A minibinder against Thermomicrobium roseum RuvC

The site on crossover junction endodeoxyribonuclease RuvC from Thermomicrobium roseum poses a mixed chemical problem. Its helices expose leucine, methionine and valine among glutamates and arginines, next to a glycine-rich loop. A binder has to cover the nonpolar surface while accommodating the charges and backbone groups around it. All structures and binding effects described here come from prediction rather than measurement.

Target sequence: MRVLGVDPGMALLGYGVVEGGEPLRALSFGVVSTPAHLPVERRLVVLHDELAQLLEHWQPDVVALEQLFFARNVTTALAVGQARGIVLLLCGQRTIPVVEYTPAQVKQAVGGYGRARKREMQEMVRLLLRLPVLPQPDDAADALALAVCYFQYSRAAQLERFT

Starting binder, 81 residues: MDELKEALEEEEDKEDVENIKFLIEKLKEGTFSKAFVLLAMKAFFEYIMERKGFKSVDELIEWLAERNLEEAIEVFKKLNQ

The predicted pose of the binder on its target:
């Protein structure tokens, strides 16, 4: 089972590819960036083409996303929505299942409670994936965390089916 | 070059000890789910065994004991029950 986690954004889109097993393995992670000087429709083409190459190369069985939250910044939410739209289009064209998690679901699976800090979640994910250094930038680390989130929920679902 | 190799191994050991202490701290704090912390601890203990060439659980336990990581030993033994 291979999962592509995506942290969508117009300027930077984080991605992380995790393969299932014991242990889980990070196969690849990084960011896709788009030139800020291009008009939006051209930036979307760049994003589309880069993501298509990632999907072709890694052949994920599932794409994991965090649900979009509109609470504070409409301009950012619109840009994230545009980037999310490209991801969803590519998955739909390729019949790749997409799983979306609420921020609460991500927190429950990998984020912790109360005083847990994002850096500490990133360190937990690093150790779980047996990476020598903390993934950079934060967008890539967040994308890896989303892929790990899939395996946490998938493991729980498997146990329920076979109990 | 043996002296350089030993120095690099000592630095790696210090980092491994810091990571183990971090995991033990998170297990005791309850700020992450216990299952998630234990999964990460299992993955990291196995990673140590692979990097150091340990062939048995006893070798890891001895390595931990030499570094006064008794709480980690207790967790590791429970993970292998």
């Amino acid at each position: 089972m291979r999962v592509l986690g995506v942290d969508p954004g117009m300027a930077l889109l984080g991605y992380g590819v995790v393969e299932g097993g014991e242990p889980l393995r990070a196969l690849s992670f990084g960011v896709v960036s788009t030139p800020a000087h291009l008009p939006v429709e051209r930036r979307l083409v760049v994003l589309h083409d880069e993501l298509a190459q990632l999907l072709e190369h890694w052949q994920p069985d599932v794409v994991a996303l965090e649900q979009l939250f509109f609470a504070r910044n409409v301009t950012t939410a619109l840009a994230v929505g545009q980037a999310r739209g490209i991801v969803l289009l590519l998955c739909g064209q390729r019949t790749i299942p997409v799983v979306e998690y609420t921020p609460a679901q991500v927190k429950q699976a990998v984020g912790g409670y109360g005083r847990a800090r994002k850096r500490e979640m990133q360190e937990m994910v690093r150790l779980l994936l047996r990476l020598p250094v903390l993934p950079q930038p934060d967008d890539a680390a967040d994308a890896l965390a989303l892929a790990v989130c899939y395996f946490q929920y998938s493991r729980a679902a498997q146990l329920e089916r076979f109990t | 070059m043996d002296e350089l190799k030993e120095a690099l191994e000592e630095e790696e050991d210090k980092e491994d000890v810091e990571n183990i202490k971090f995991l033990i701290e998170k297990l005791k704090e309850g700020t992450f789910s216990k299952a998630f912390v234990l999964l990460a601890m299992k993955a990291f203990f196995e990673y140590i065994m692979e990097r150091k060439g340990f062939k048995s659980v006893d070798e890891l336990i001895e390595w931990l004991a030499e570094r006064n990581l008794e709480e980690a030993i207790e967790v590791f033994k429970k993970l292998n029950q």

The binder meets the site with helix 1, helix 2 and the loop between them. Each step mutates the parent, the best design so far, and is compared with it.

1. F22W/F32M changes two binder phenylalanines. F22 lies against target E120, E123, M124 and L127, while F32 reaches from the loop to G111, G112, A116, E120, M121 and M124. The pair badly hurts predicted binding, and no reliable complex emerges. Tryptophan may be too bulky, or flexible methionine a poor substitute for a flat ring.

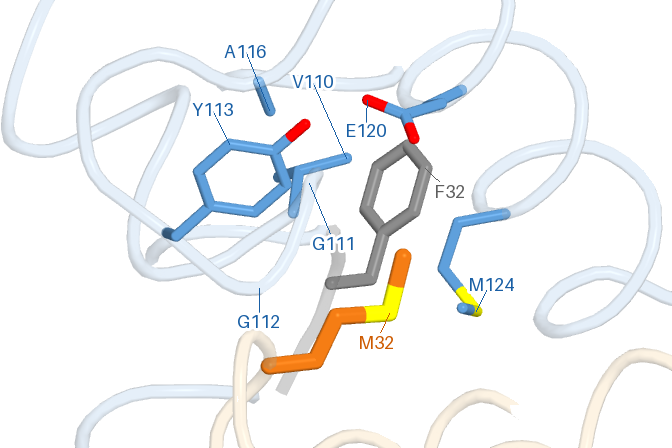
F32M near target V110, G111, A116 and M124, with the old side chain gray, the new one orange and target residues blue. Each close-up shows one of several predicted models, with close polar atoms joined by dashes; only those that persist from model to model count as bonds in the text.

2. In T31N/A35E, loop residue T31 starts out touching target A116 and sharing a backbone hydrogen bond with Y113; A35 has no steady partner. The mutations strengthen predicted binding and are carried forward. N31 rests on target R115, E35 grazes R155, and binder F36 gains L128 and Q152, although F32 loses G112. Better seating of helix 2 may contribute, but neither mutation can be credited alone.

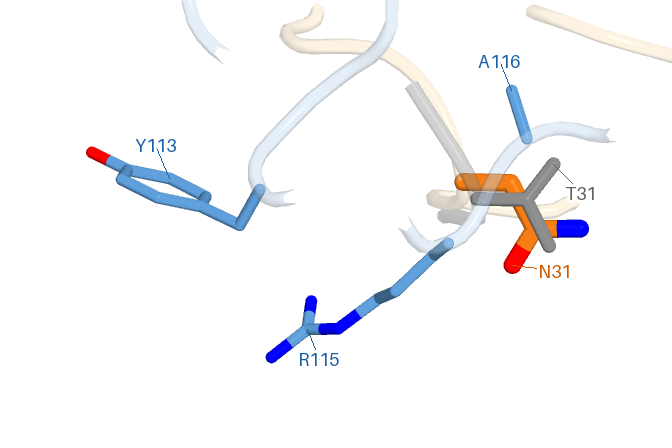
T31N beside target Y113, R115 and A116.

3. Next comes L39V/E50Y, in helix 2, where L39 contacts target L128 and E50 forms a salt bridge with R130. Computed binding is far weaker than the parent's, with no dependable pose. Valine has less reach and tyrosine lacks the negative charge, so either could be responsible.

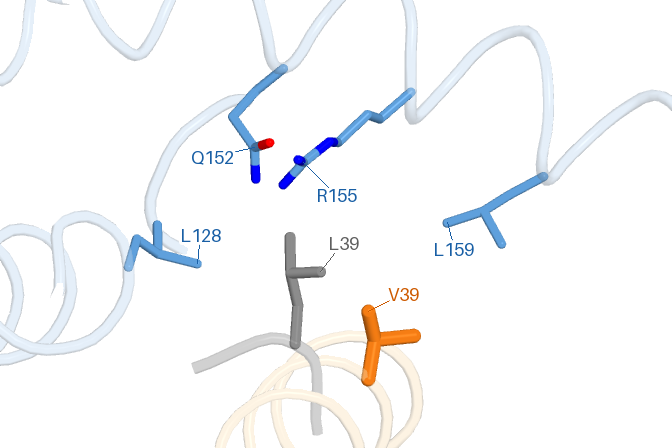
L39V among target L128, Q152, R155 and L159.

4. E35A/A40L alters E35, which only brushes target R155, and A40, which sits against M124 and L128. The predicted verdict is strongly destabilizing, and the binder finds no convincing placement. Since alanine at 35 allowed a complex in the starting design, suspicion falls on leucine crowding position 40.

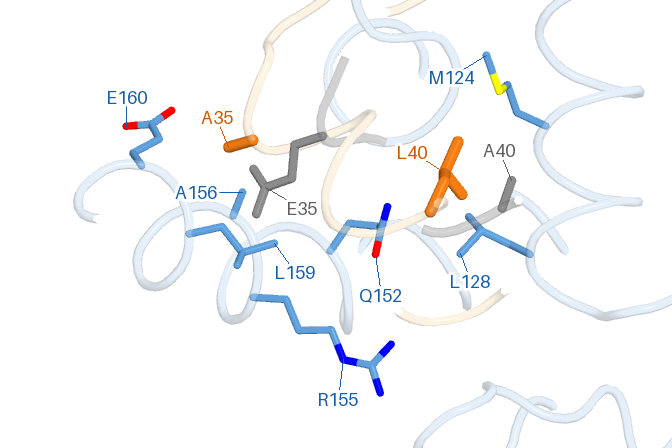
E35A and A40L with target M124, L128, Q152 and R155.

5. Let's look at F36G/Y47F. Binder F36 spans target V110, M124, L128 and Q152, and Y47 lies along R130. Modelled binding suffers greatly, leaving no trustworthy pose. Glycine removes an entire ring and tends to loosen helices, probably a greater cost than losing tyrosine's hydroxyl.

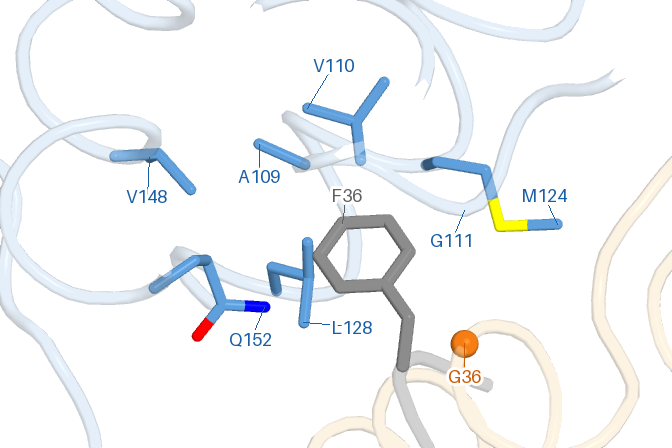
F36G facing target V110, M124, L128 and Q152.

6. F36T/L39H replaces the same F36 ring, along with the binder leucine touching target L128. This sharply weakens predicted binding, and the complex is not reliably placed. Threonine likely cannot bridge from target V110 to L128, though histidine's share of the loss is unknown.

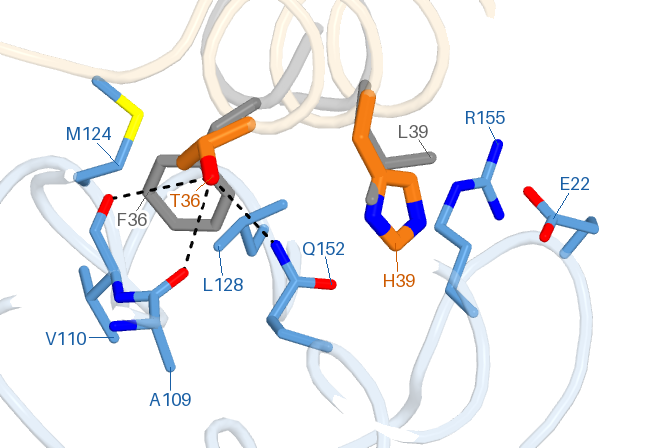
F36T and L39H near target V110, M124, L128 and R155.

7. The variant assessed here is N19D/S33Q. Binder N19 hydrogen-bonds to target R126 and touches L127, while S33 skims G112. Predicted binding is stronger, making this the new parent. D19 keeps L127 and forms a salt bridge with R126, despite the like charge of target E123 nearby. Q33 packs against G112 and makes a backbone-to-backbone hydrogen bond with G111, and binder N31 picks up A116. The charge pair, the closer loop fit or both could explain the gain.

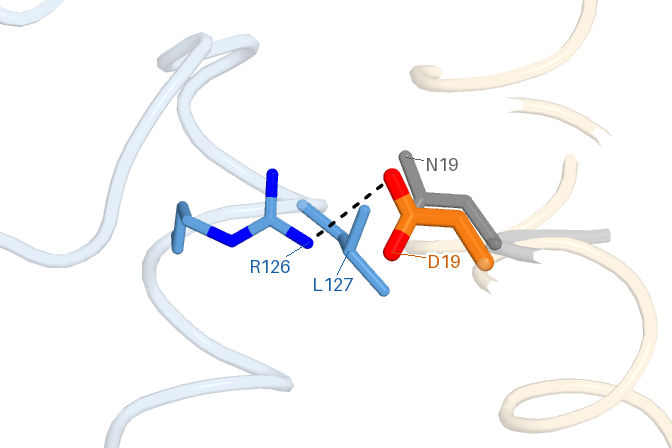
N19D beside target R126 and L127.

8. L23I/A43Y changes L23, which covers target M124 and L127, and A43, which meets L128. The computed effect on binding is heavily unfavorable. I23 keeps L127 but loses M124, while Y43 spreads over target E22, P23 and L128, and binder N31 gains G114. The added contacts may not repay poorer packing on the methionine.

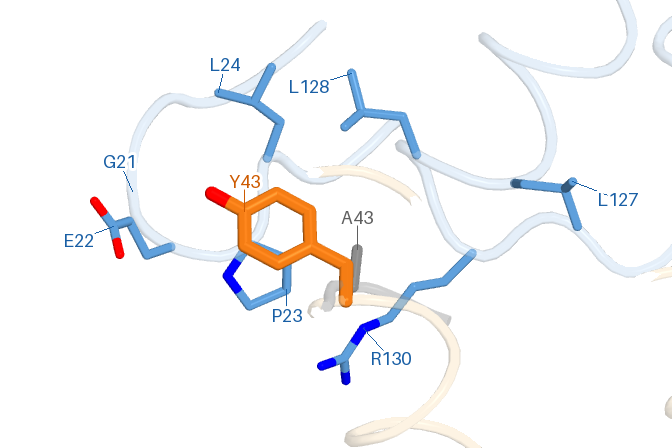
A43Y among target E22, P23, L24 and L128.

9. Consider D19F/F36D, which replaces the binder's partner for target R126 and the ring over V110, M124, L128 and Q152. It greatly harms predicted binding, and no credible pose remains. Giving up a salt bridge and pressing a carboxylate against nonpolar side chains are both plausible costs.

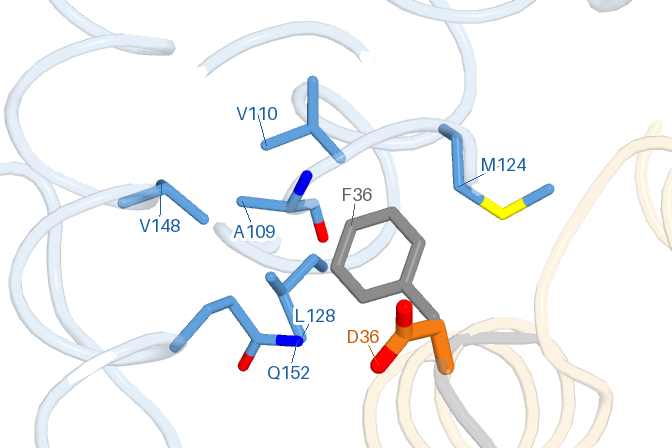
F36D laid onto the earlier design's pose, near target V110, M124 and L128.

10. Q33R/L39V involves Q33, which engages target G111 and G112, and L39, which rests on L128. The pair weakens modelled binding by a wide margin. The pose shifts: R33 meets target Q108, V39 moves to R155, A156 and L159, and F36 gains Q108 and A109. In helix 1, F22 loses target L127 and K26 loses M124, suggesting that the new contacts come at the expense of the central packing.

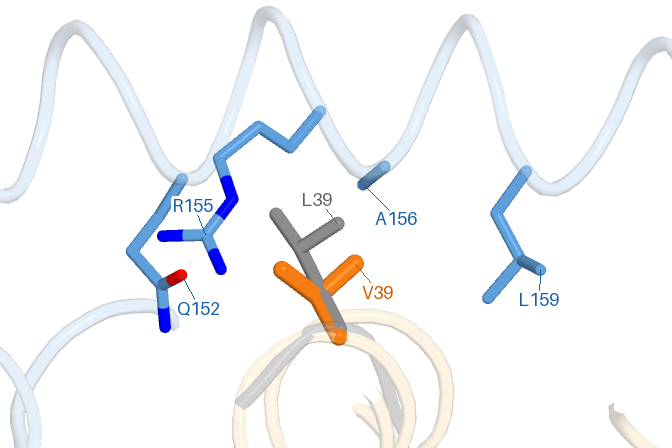
L39V with target Q152, R155, A156 and L159, the old binder laid onto the new pose.

11. Under examination now is A40T/K42V. Binder A40 abuts target M124 and L128, and K42 only lightly contacts target E22. Expected binding falls far below the parent's, without a reliable pose. Both replacements branch at the beta carbon, which helices tolerate poorly, and threonine may also crowd the target.

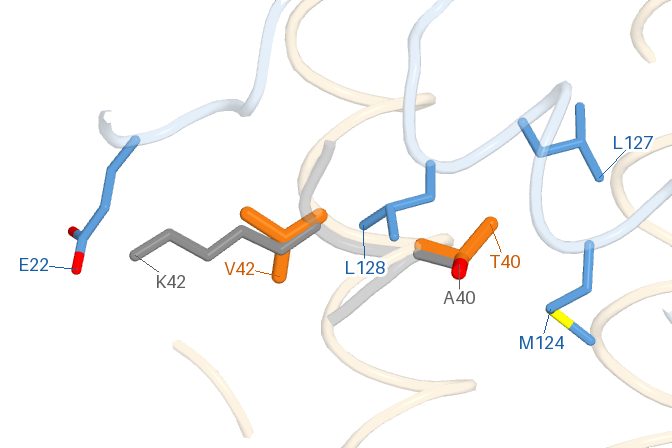
A40T and K42V laid onto the earlier design's pose, near target E22, M124 and L128.

12. F36I/L39Y changes two binder residues that share target L128, with F36 also covering V110, M124 and Q152. The prediction is a large loss of binding. Y39 retains L128 and hydrogen-bonds to target E22 and R155, and the binder loop rearranges its contacts. I36, however, reaches only V110 and G111, so lost coverage of M124 and L128 may outweigh the new bonds.

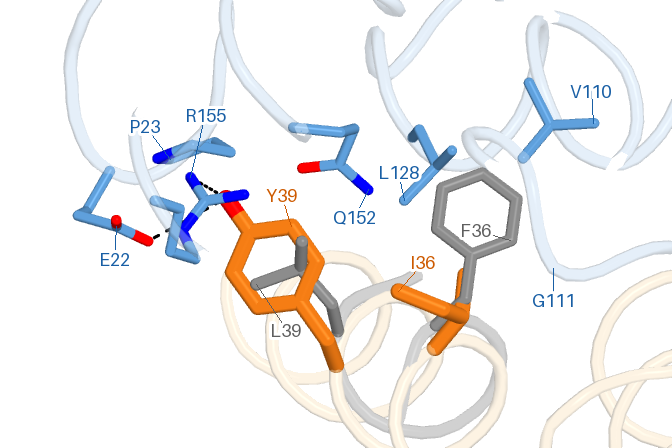
F36I and L39Y with target E22, V110, G111, L128 and R155.

13. Take A40G/Y47R, at the binder alanine against target M124 and L128 and the tyrosine against R130. Predicted binding is hurt severely, and no pose can be trusted. Glycine gives up a methyl group and some helix stability, while arginine brings positive charge toward R130; either might matter.

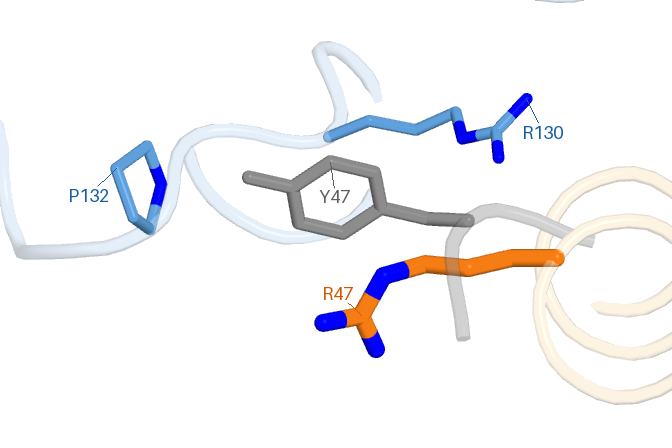
Y47R near target R130 and P132.

14. A40N changes only the binder alanine facing target M124 and L128. It greatly weakens computed binding, leaving no well-defined complex. This time the loss belongs to position 40 alone. Together with the leucine, threonine and glycine variants, it suggests a tight nonpolar space suited to a methyl group.

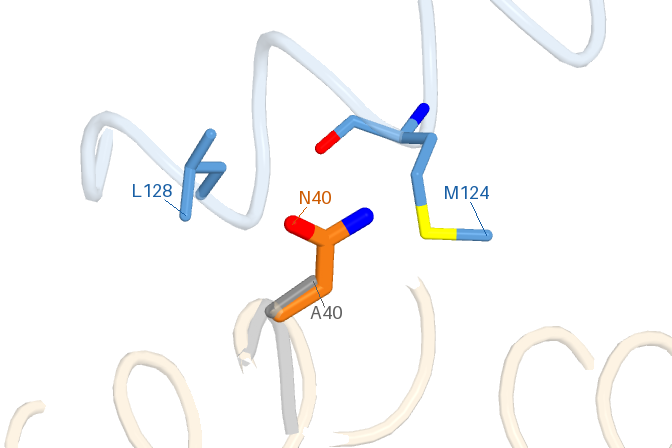
A40N laid onto the earlier design's pose, facing target M124 and L128.

15. In the F22S/N31Q variant, the mutated residues are F22, against target E120, E123 and L127, and N31, against R115 and A116. Its predicted binding is much weaker than the parent's, with no convincing pose. Serine probably leaves the ring's space empty, although the longer glutamine could also disturb the loop.

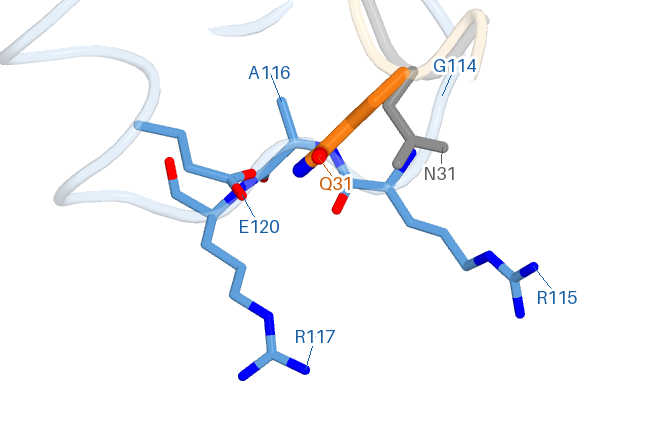
N31Q laid onto the earlier design's pose, near target R115, A116 and E120.

16. L39Q puts an amide in place of the binder leucine touching target L128. The predicted verdict is stabilizing, and this becomes the parent. Q39 still packs against L128 and adds a hydrogen bond to Q152. Glutamine seems to suit this boundary, with methylenes for the leucine and a polar tip for the neighboring amide. Valine and histidine lack that flexible reach, as does tyrosine, though all were tried alongside other mutations.

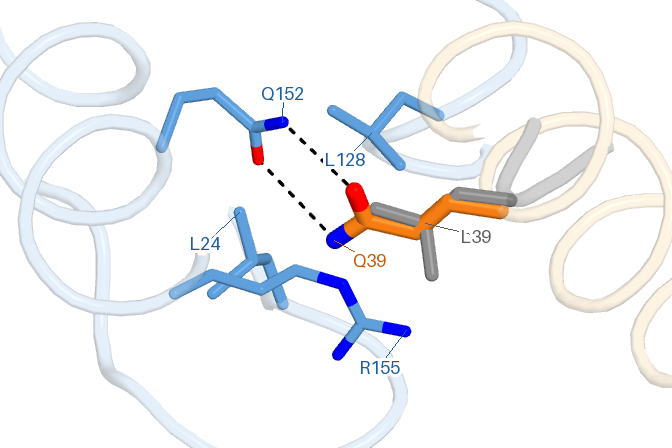
L39Q with target L24, L128, Q152 and R155.

17. Let's turn to F44H/Y47L, where binder F44 contacts target L127 and Y47 contacts R130. Predicted binding hardly changes, and the parent is retained. H44 and L47 keep the same partners, and binder A43 also reaches R130. Preserving contact here may matter more than preserving these particular rings.

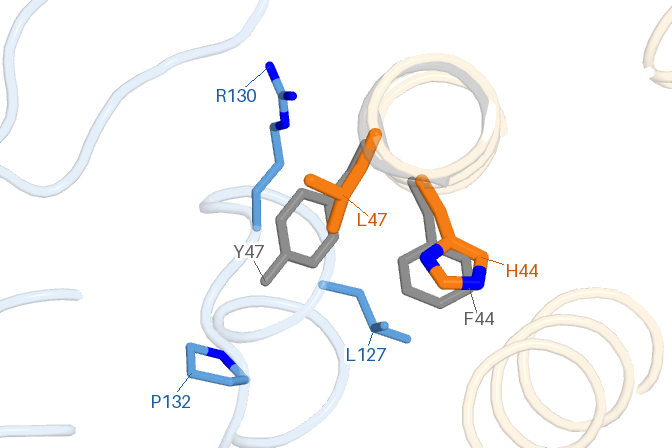
F44H and Y47L beside target L127, R130 and P132.

18. D19E/A43L lengthens both the binder aspartate paired with target R126 and the alanine against L128. It drastically weakens modelled binding, and no dependable pose is found. Glutamate may misplace the charge, or leucine may crowd position 43, as tyrosine may have done in step 8.

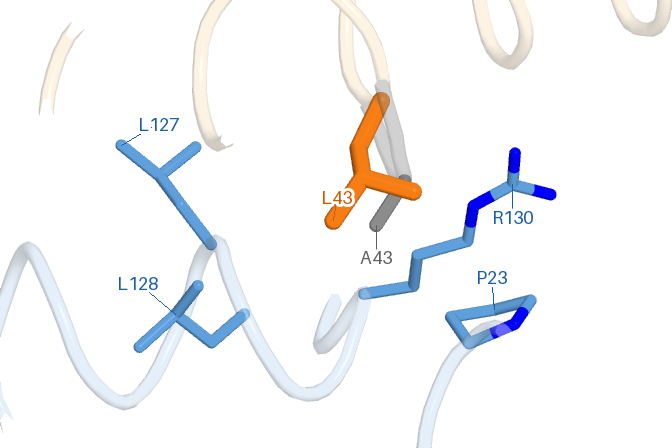
A43L near target P23, L127, L128 and R130.

The best design is the one from step 16. It carries N19D/T31N/S33Q/A35E/L39Q, has a confidently modelled interface, and is predicted to bind far better than the starting binder.

Final sequence: MDELKEALEEEEDKEDVEDIKFLIEKLKEGNFQKEFVLQAMKAFFEYIMERKGFKSVDELIEWLAERNLEEAIEVFKKLNQ

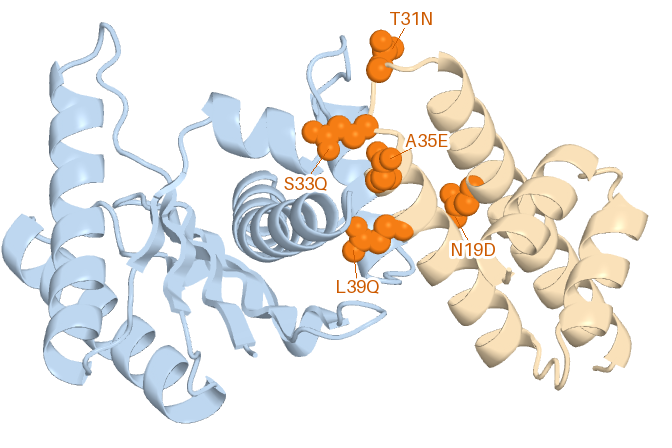
The final complex, with the target pale blue, the binder pale orange and side chains that differ from the start as orange spheres.

For this target, the predictions favor a closely fitted nonpolar center over V110, M124, L127 and L128. The binder supplies it with phenylalanines at 22, 32 and 36, leucine at 23, and alanines at 40 and 43. The evidence is most direct for keeping position 40 as alanine; the other preferences are inferred from paired mutations.

Around that center, the predictions favor matched polar groups: glutamine at 39 for target Q152, aspartate at 19 for R126, and N31 and Q33, which in the final model hydrogen-bond to the backbone at target R115, Q108 and G111. Binder K26, K42 and E50 keep salt bridges to target E120, E22 and R130, respectively, while positions 44 and 47 allow some latitude. The changes to avoid are shrinking or charging the central rings, enlarging the close-packed alanines, and gaining peripheral contacts at the cost of those on target M124, L127 and L128.